The site considered here, on a UspA domain-containing protein from Reinekea, poses a mixed chemical problem. Nonpolar side chains lie among charged ones along a helix, and beyond a short loop a strand offers backbone hydrogen-bonding groups. A binder must cover the nonpolar surface without leaving polar groups buried and unpaired. The binder is a nanobody, and numbering runs sequentially along each chain. All structures and outcomes below come from a structural model, so they are plausible predictions that no experiment has checked.

Target sequence: MYQHILAPIDVSVPTIGEQILEKALFHLRYGNADITLLAVAPVKADENAIDEIRSQLMAFAEHHIAANEGRIHLKVSQGLPSDQVLKTATDIQAGAIFIGSHRGGGSQLGRPTLGSTAAKICSQAECDVVVVKAS

Starting nanobody: QVQLQESGGGLVQAGGSLRLSCAASGTTVSRNIVGWYRQAPGKEREFVAAIFLHGVTNYADSVKGRFTISRDNAKNTVYLQMNSLKPEDTAVYYCAVNAGDWWRLYEPDYWGQGTQVTVSS

Structure prediction before any mutation:
């Protein structure tokens, strides 16, 4: 069972974030895992934009934190998303990274494909990667 | 610079009530998760209550039903109403918030100076 799960969250698309978190919460409830929710600010974000992203992440997580006392942690970092996800996974010794397949609709043959961020994480992670399919 | 100033502590008899205040500057209480923590003599600091951005609240089991956390956004102030106080509630009470990269329920970044609450039997 995973002891620590990293779940990157795009605060601009909270419906996808909820689907990712719901899959990770199973391991918190039944598997004793801690969860870190990560938001990655763009490279060019100023301090006000980073503060807004932090507040959006807190707002996204608040009901989940309240329900799961002490086992959900939040992190905000700045940079290229795949790089920051991989770095954070190493820093917290994550057993798994739970990610979405892509940010928005791109498809080949009528099916979504992995976005470039997700593909890089799957290729380079040294822990398990769980790709949560959006519905 | 984030600054938190607690007030409202004091001496009260068991069964009594106190209301603590935490005035914040350098951060906006409605845009952060703000918590109350306490440390009794000889014990580790423990979580008491938190209020979240949209007014969701969370309480330690030992205070549920007796303590109420609330917020006045216009005054940038968080309150802890403490009713039915017990001698076991005697502690220094701290207001705290995270303003850095991490948020962890039990490890906030910025702390007030604390206010003493003493409950006599």
């Amino acid at each position: 069972m995973y002891q620590h799960i990293l779940a990157p969250i795009d605060v601009s698309v909270p419906t996808i974030g909820e689907q990712i978190l719901e899959k990770a919460l199973f391991h918190l409830r039944y598997g004793n895992a801690d969860i870190t929710l990560l938001a990655v600010a763009p490279v060019k974000a100023d301090e006000n934009a980073i503060d807004e992203i932090r507040s959006q992440l807190m707002a996204f997580a608040e009901h989940h934190i309240a329900a799961n006392e002490g086992r959900i942690h939040l992190k905000v970092s700045q940079g290229l998303p795949s790089d920051q996800v991989l770095k954070t996974a190493t820093d917290i010794q994550a057993g798994a990274i739970f990610i979405g397949s892509h940010r928005g609709g791109g498809s080949q043959l009528g099916r979504p494909t992995l976005g470039s961020t997700a593909a890089k994480i799957c290729s380079q992670a040294e822990c398990d990667v769980v790709v949560v399919k959006a519905s | 610079q984030v600054q938190l100033q607690e007030s409202g502590g004091g001496l009260v008899q068991a069964g009594g009530s106190l209301r603590l205040s935490c005035a914040a500057s350098g951060t906006t209480v409605s845009r952060n998760i703000v918590g109350w923590y306490r440390q009794a003599p000889g014990k580790e600091r423990e979580f008491v209550a938190a209020i979240f951005l949209h007014g969701v609240t969370n309480y330690a089991d030992s205070v549920k039903g007796r303590f109420t956390i609330s917020r006045d956004n216009a005054k940038n102030t968080v309150y802890l109403q403490m009713n039915s106080l017990k001698p076991e509630d005697t502690a220094v009470y701290y207001c705290a918030v995270n303003a850095g990269d991490w948020w962890r329920l039990y490890e906030p970044d910025y702390w007030g100076q604390g206010t003493q609450v003493t409950v006599s039997s």

At the start, the nanobody's CDR1 and CDR2 loops lie against the target helix between D51 and A66. CDR3 meets the target's loop and strand, pairing backbone to backbone with target L74 and V76. Each candidate is made from, and compared with, the best design so far, called the incumbent. All mutations are in the binder.

The CDR3 mutation L105→H comes out behind the starting design in the prediction. Leucine rests on target G70, whereas histidine lies against E69. The binder also loses a backbone hydrogen bond from L53 to target E62 and a salt bridge from D101 to target K75, although its H54 gains helix contacts. A nonpolar side chain may suit this part of the target loop better.

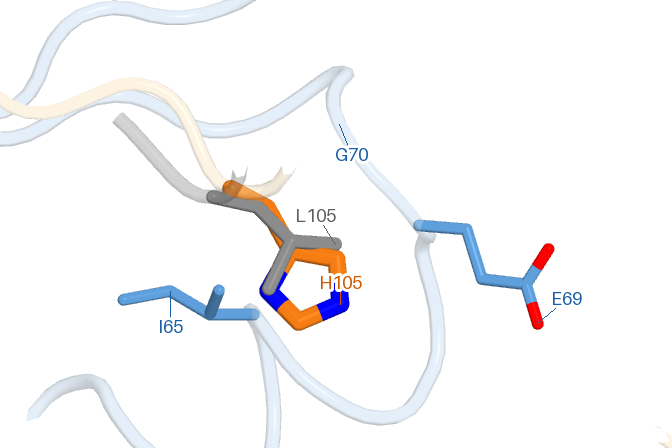
L105→H beside target I65, E69 and G70, with the old side chain in gray, the new one in orange and target residues in blue. Dashes in these pictures mark polar contacts in a single prediction; the text follows the consensus of the predictions, so the two can differ.

With F52→V in CDR2, the candidate falls far behind. The phenyl ring spans target E62, I65 and A66, while valine reaches only E62. The smaller side chain probably leaves nonpolar helix surface uncovered, and the same bonds from binder L53 and D101 are lost again.

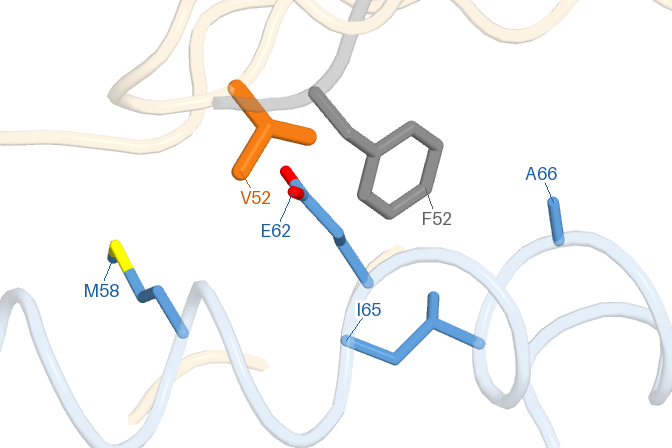
F52→V with target M58, E62, I65 and A66.

R31→K, in CDR1, comes out ahead in the prediction and becomes the incumbent. Arginine forms salt bridges with target D51 and E52, and lysine keeps only the bridge to D51. Meanwhile binder H54 gains a hydrogen bond to target S55 and packing against S55 and M58. That closer fit may outweigh the losses, which include the links from binder D101 to target K75 and from binder W103 to target I65.

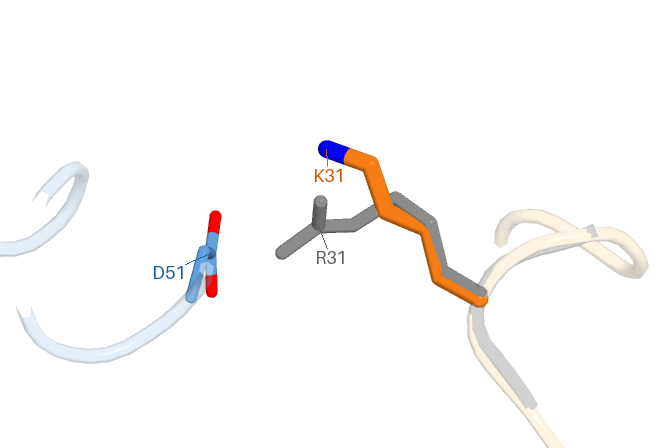
R31→K near target D51, with the earlier binder superposed on the new pose.

Y106→V puts the candidate far behind this new incumbent. The CDR3 tyrosine now lies against target E69, but valine finds no lasting partner, presumably because it is too short to reach the loop. The salt bridge between binder K31 and target D51 also disappears.

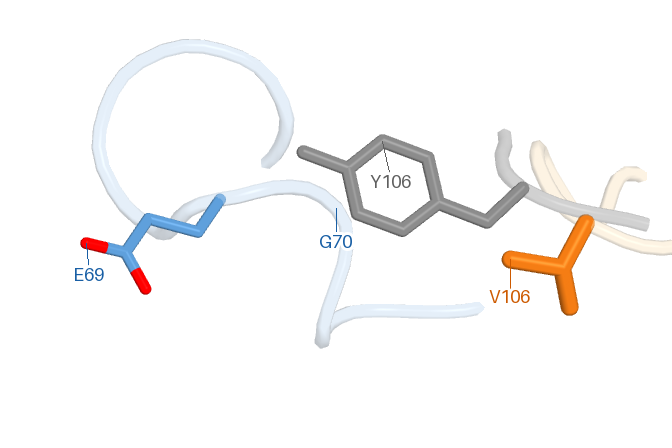
Y106→V beside target E69 and G70.

Removing that side chain altogether, with Y106→G, also comes out far behind. Contact with target E69 is lost, as is the packing of binder W103 against target V76. Glycine may loosen CDR3, but the feature it shares with valine is a failure to engage the target loop.

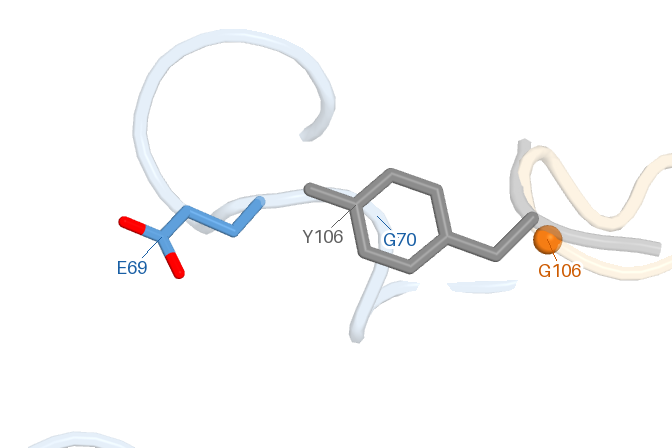
Y106→G beside target E69 and G70.

The prediction places K31→Y + F52→N far behind. In the incumbent, the lysine pairs with target D51 and the phenylalanine covers target M58, E62 and I65. The model cannot place the candidate reliably, so its contacts cannot be read. Losing the charge or losing the nonpolar ring could each matter, and this pair does not separate them.

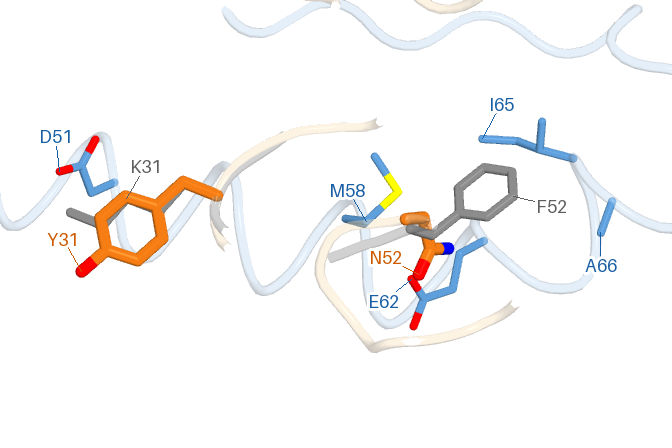
K31→Y + F52→N superposed on the earlier design's pose, with target D51, M58, E62, I65 and A66.

F52→L comes out far behind as well. Leucine touches the same target residues as phenylalanine, namely M58, E62 and I65, so the identity of its partners does not explain the result. Elsewhere, binder K31 loses its bridge to target D51, and binder H54 its packing against target S55. The flat ring may seat CDR2 in a way that a branched aliphatic group cannot.

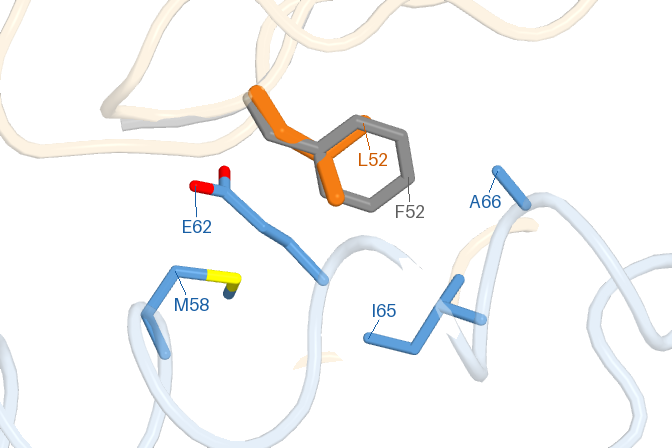
F52→L against target M58, E62, I65 and A66.

The candidate carrying L53→R + Y106→F lands far behind and adopts a different pose. Binder L53 touches target M58 and hydrogen-bonds through its backbone to E62. The arginine instead makes a backbone hydrogen bond to target D51 and brings its positive charge close to that of target R54. The phenylalanine lies on target A66 and A67, whereas tyrosine meets E69. Charge repulsion is a plausible cost, but neither mutation can be blamed alone.

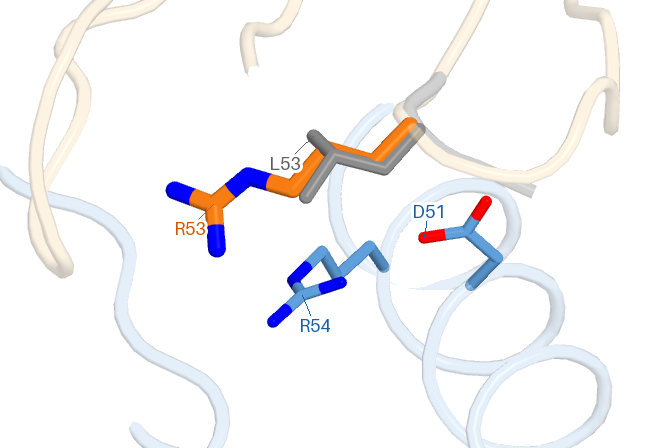
L53→R near target D51 and R54, with the earlier binder superposed on the new pose.

L53→I comes out behind in the prediction. Isoleucine keeps the contact with target M58 and the backbone bond to E62, and it also touches S55. However, binder H54 loses its hydrogen bond and packing with target S55, and binder K31 its salt bridge. The β-branched side chain may displace its neighbor, a cost that new contacts from binder G100 and W103 apparently do not repay.

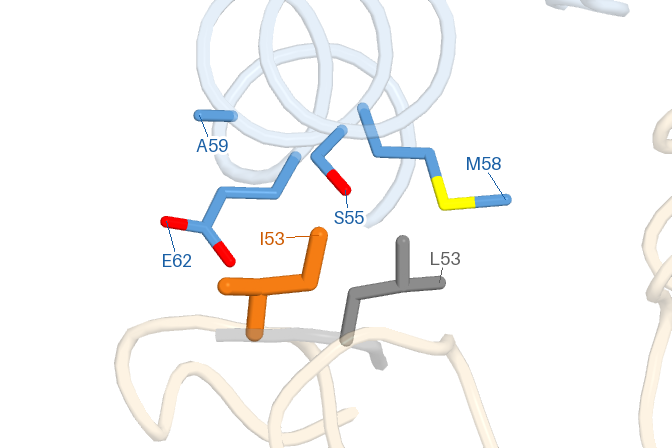
L53→I with target S55, M58, A59 and E62.

Together, K31→P + F52→I come out far behind, and the model settles on no dependable arrangement of the complex. Proline cannot supply lysine's charge to target D51, and isoleucine lacks the ring that covers target M58, E62 and I65. Either loss could contribute.

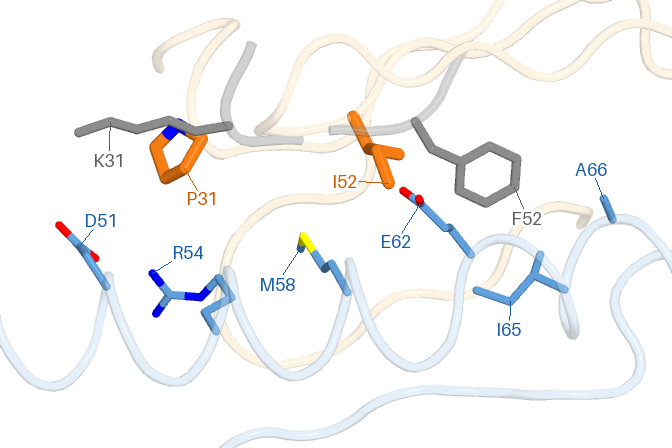
K31→P + F52→I with target D51, R54, M58, E62, I65 and A66.

G55→N, in CDR2, leaves the candidate behind the incumbent. Glycine only grazes target E62, and asparagine makes no persistent contact. Binder W103 regains target I65, but binder H54 again loses contacts with target S55, and binder K31 with target D51. Glycine's backbone freedom may help shape this loop.

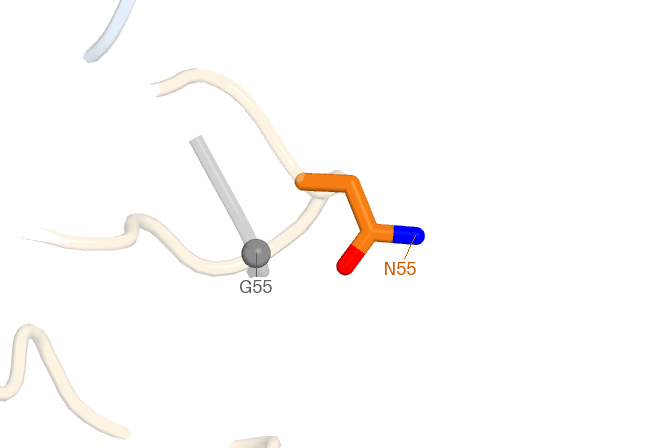
G55→N, with no target residue near enough to be drawn.

With V56→Q, the candidate comes out behind. Valine sits against target E62 and H63, whereas glutamine only brushes these and A66. The changes at binder K31, H54 and W103 recur, and binder Y106 picks up target G70. A compact nonpolar group seems to fit here better than a long polar one.

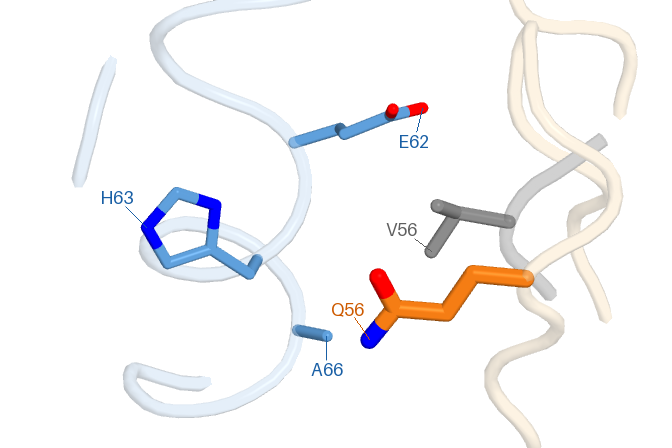
V56→Q beside target E62, H63 and A66.

L53→P comes out ahead in the prediction and is carried forward alongside K31. Proline retains the contact with target M58 but, having no backbone NH, gives up the hydrogen bond to E62. The backbone of binder V56 bonds to that glutamate instead. Unlike isoleucine, proline preserves the contacts of binder H54, and its ring may hold CDR2 in a suitable conformation, although the contacts cannot establish this.

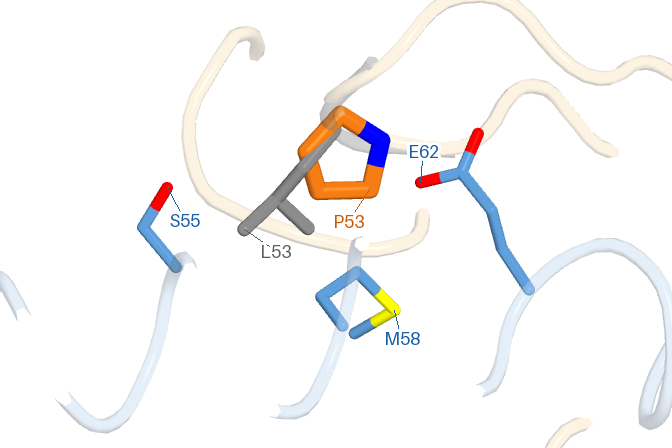
L53→P with target S55, M58 and E62.

The CDR3 pair W102→Y + Y106→N moves ahead in the prediction, and both mutations join the incumbent. Tryptophan covers target T36, K75 and I92, while the smaller tyrosine keeps only K75. At position 106, packing against target E69 gives way to hydrogen bonds with the backbone of E69 and G70. Binder D101 gains contact with target R54 and V76, and binder V56 loses its backbone bond to E62. Asparagine's amide may engage the loop as valine and glycine cannot, but the gain belongs to the pair, since neither mutation is tested alone.

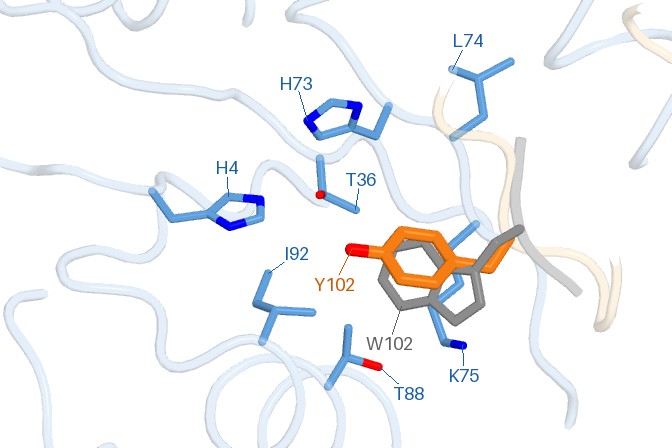
W102→Y among target H4, T36, H73, L74, K75, T88 and I92.

N58→H, in CDR2, comes out about level, so the incumbent keeps asparagine. Both residues rest on target A66, and histidine adds a hydrogen bond to its backbone. That bond brings no evident benefit, perhaps because it merely replaces one to water.

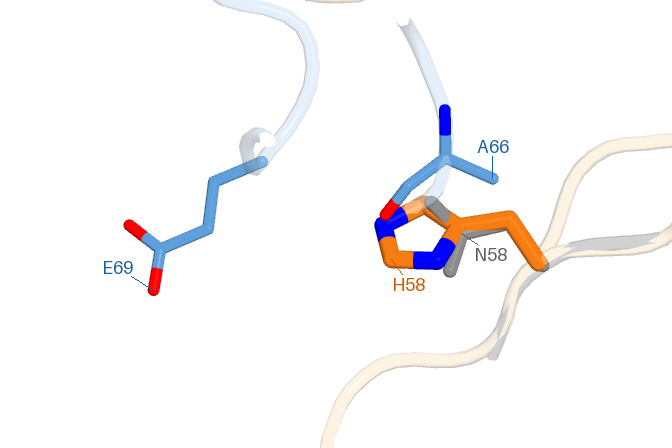
N58→H beside target A66 and E69.

H54→W drops far behind in the prediction. Tryptophan retains the packing against target M58, A59 and E62 and the backbone bond to E62, but loses histidine's hydrogen bonds to the side chain and backbone of S55. Binder K31, D101 and N106 also lose contacts with target D51, R54 and G70, respectively. The bulkier ring probably cannot meet the serine and may shift the whole binder.

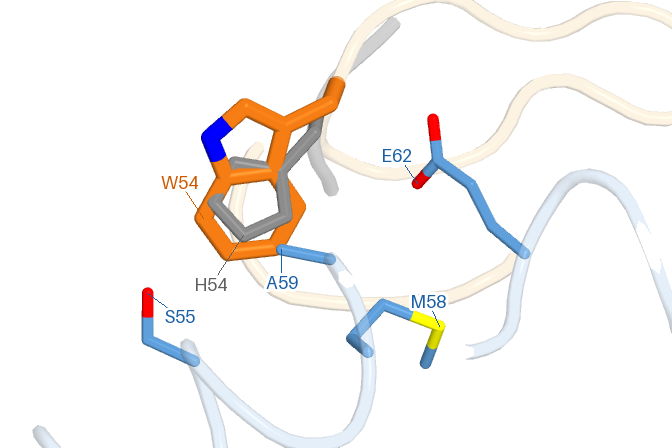
H54→W against target S55, M58, A59 and E62.

With N58→S + L105→D, the candidate comes out far behind. Serine keeps asparagine's contact with target A66. Leucine lies against target I65 and G70; aspartate abandons I65 while adding hydrogen bonds with G70, R71 and H73. Binder K31, D101 and R104 lose contacts with target D51, R54 and H73, respectively. Replacing nonpolar cover with a charge may be the main cost, in keeping with L105→H, although serine's share is unknown.

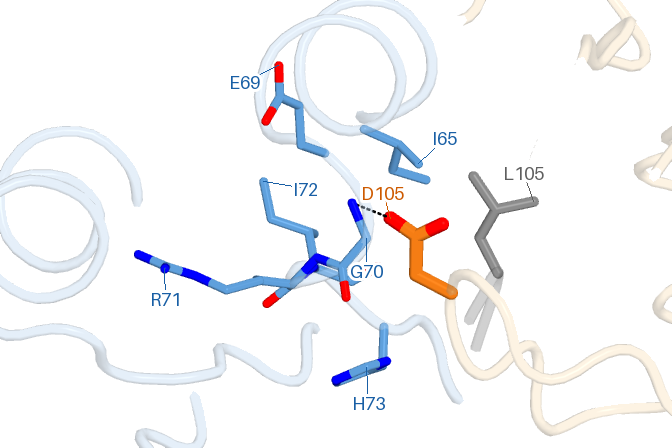
L105→D with target I65, E69, G70, R71, I72 and H73.

The best design overall carries R31→K + L53→P + W102→Y + Y106→N and comes out far ahead of the starting nanobody, with a confidently predicted interface.

Final nanobody: QVQLQESGGGLVQAGGSLRLSCAASGTTVSKNIVGWYRQAPGKEREFVAAIFPHGVTNYADSVKGRFTISRDNAKNTVYLQMNSLKPEDTAVYYCAVNAGDYWRLNEPDYWGQGTQVTVSS

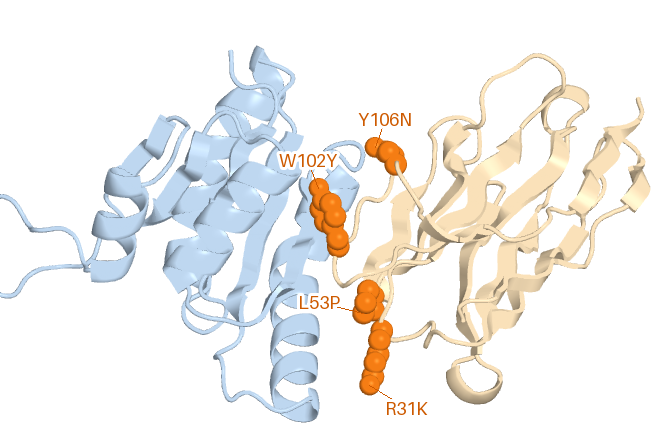
The final complex, with the target in pale blue, the binder in pale orange and the side chains that differ from the start as orange spheres.

Along the target helix, the predictions favor close nonpolar cover with well-placed polar partners. Binder position 52 prefers phenylalanine over target E62 and I65, position 53 proline against M58, and position 56 a compact valine against E62 and H63. Histidine at binder position 54 bonds to target S55 and E62, with glycine beside it at 55, and lysine at 31 pairs with target D51.

In CDR3, the favored design keeps binder D101 and W103 paired with the backbone of target V76 and L74, although neither position is varied. It has a nonpolar leucine at 105 over target I65 and G70, and a side chain at 106 that engages the target loop, best of all asparagine in combination with tyrosine at 102. The predictions disfavor aliphatic replacements at 52, tryptophan at 54, polar groups at 56 or 105, and residues at 106 that lose touch with the loop; a positive charge near target R54 is also suspect. Extra hydrogen bonds alone do not put a candidate ahead.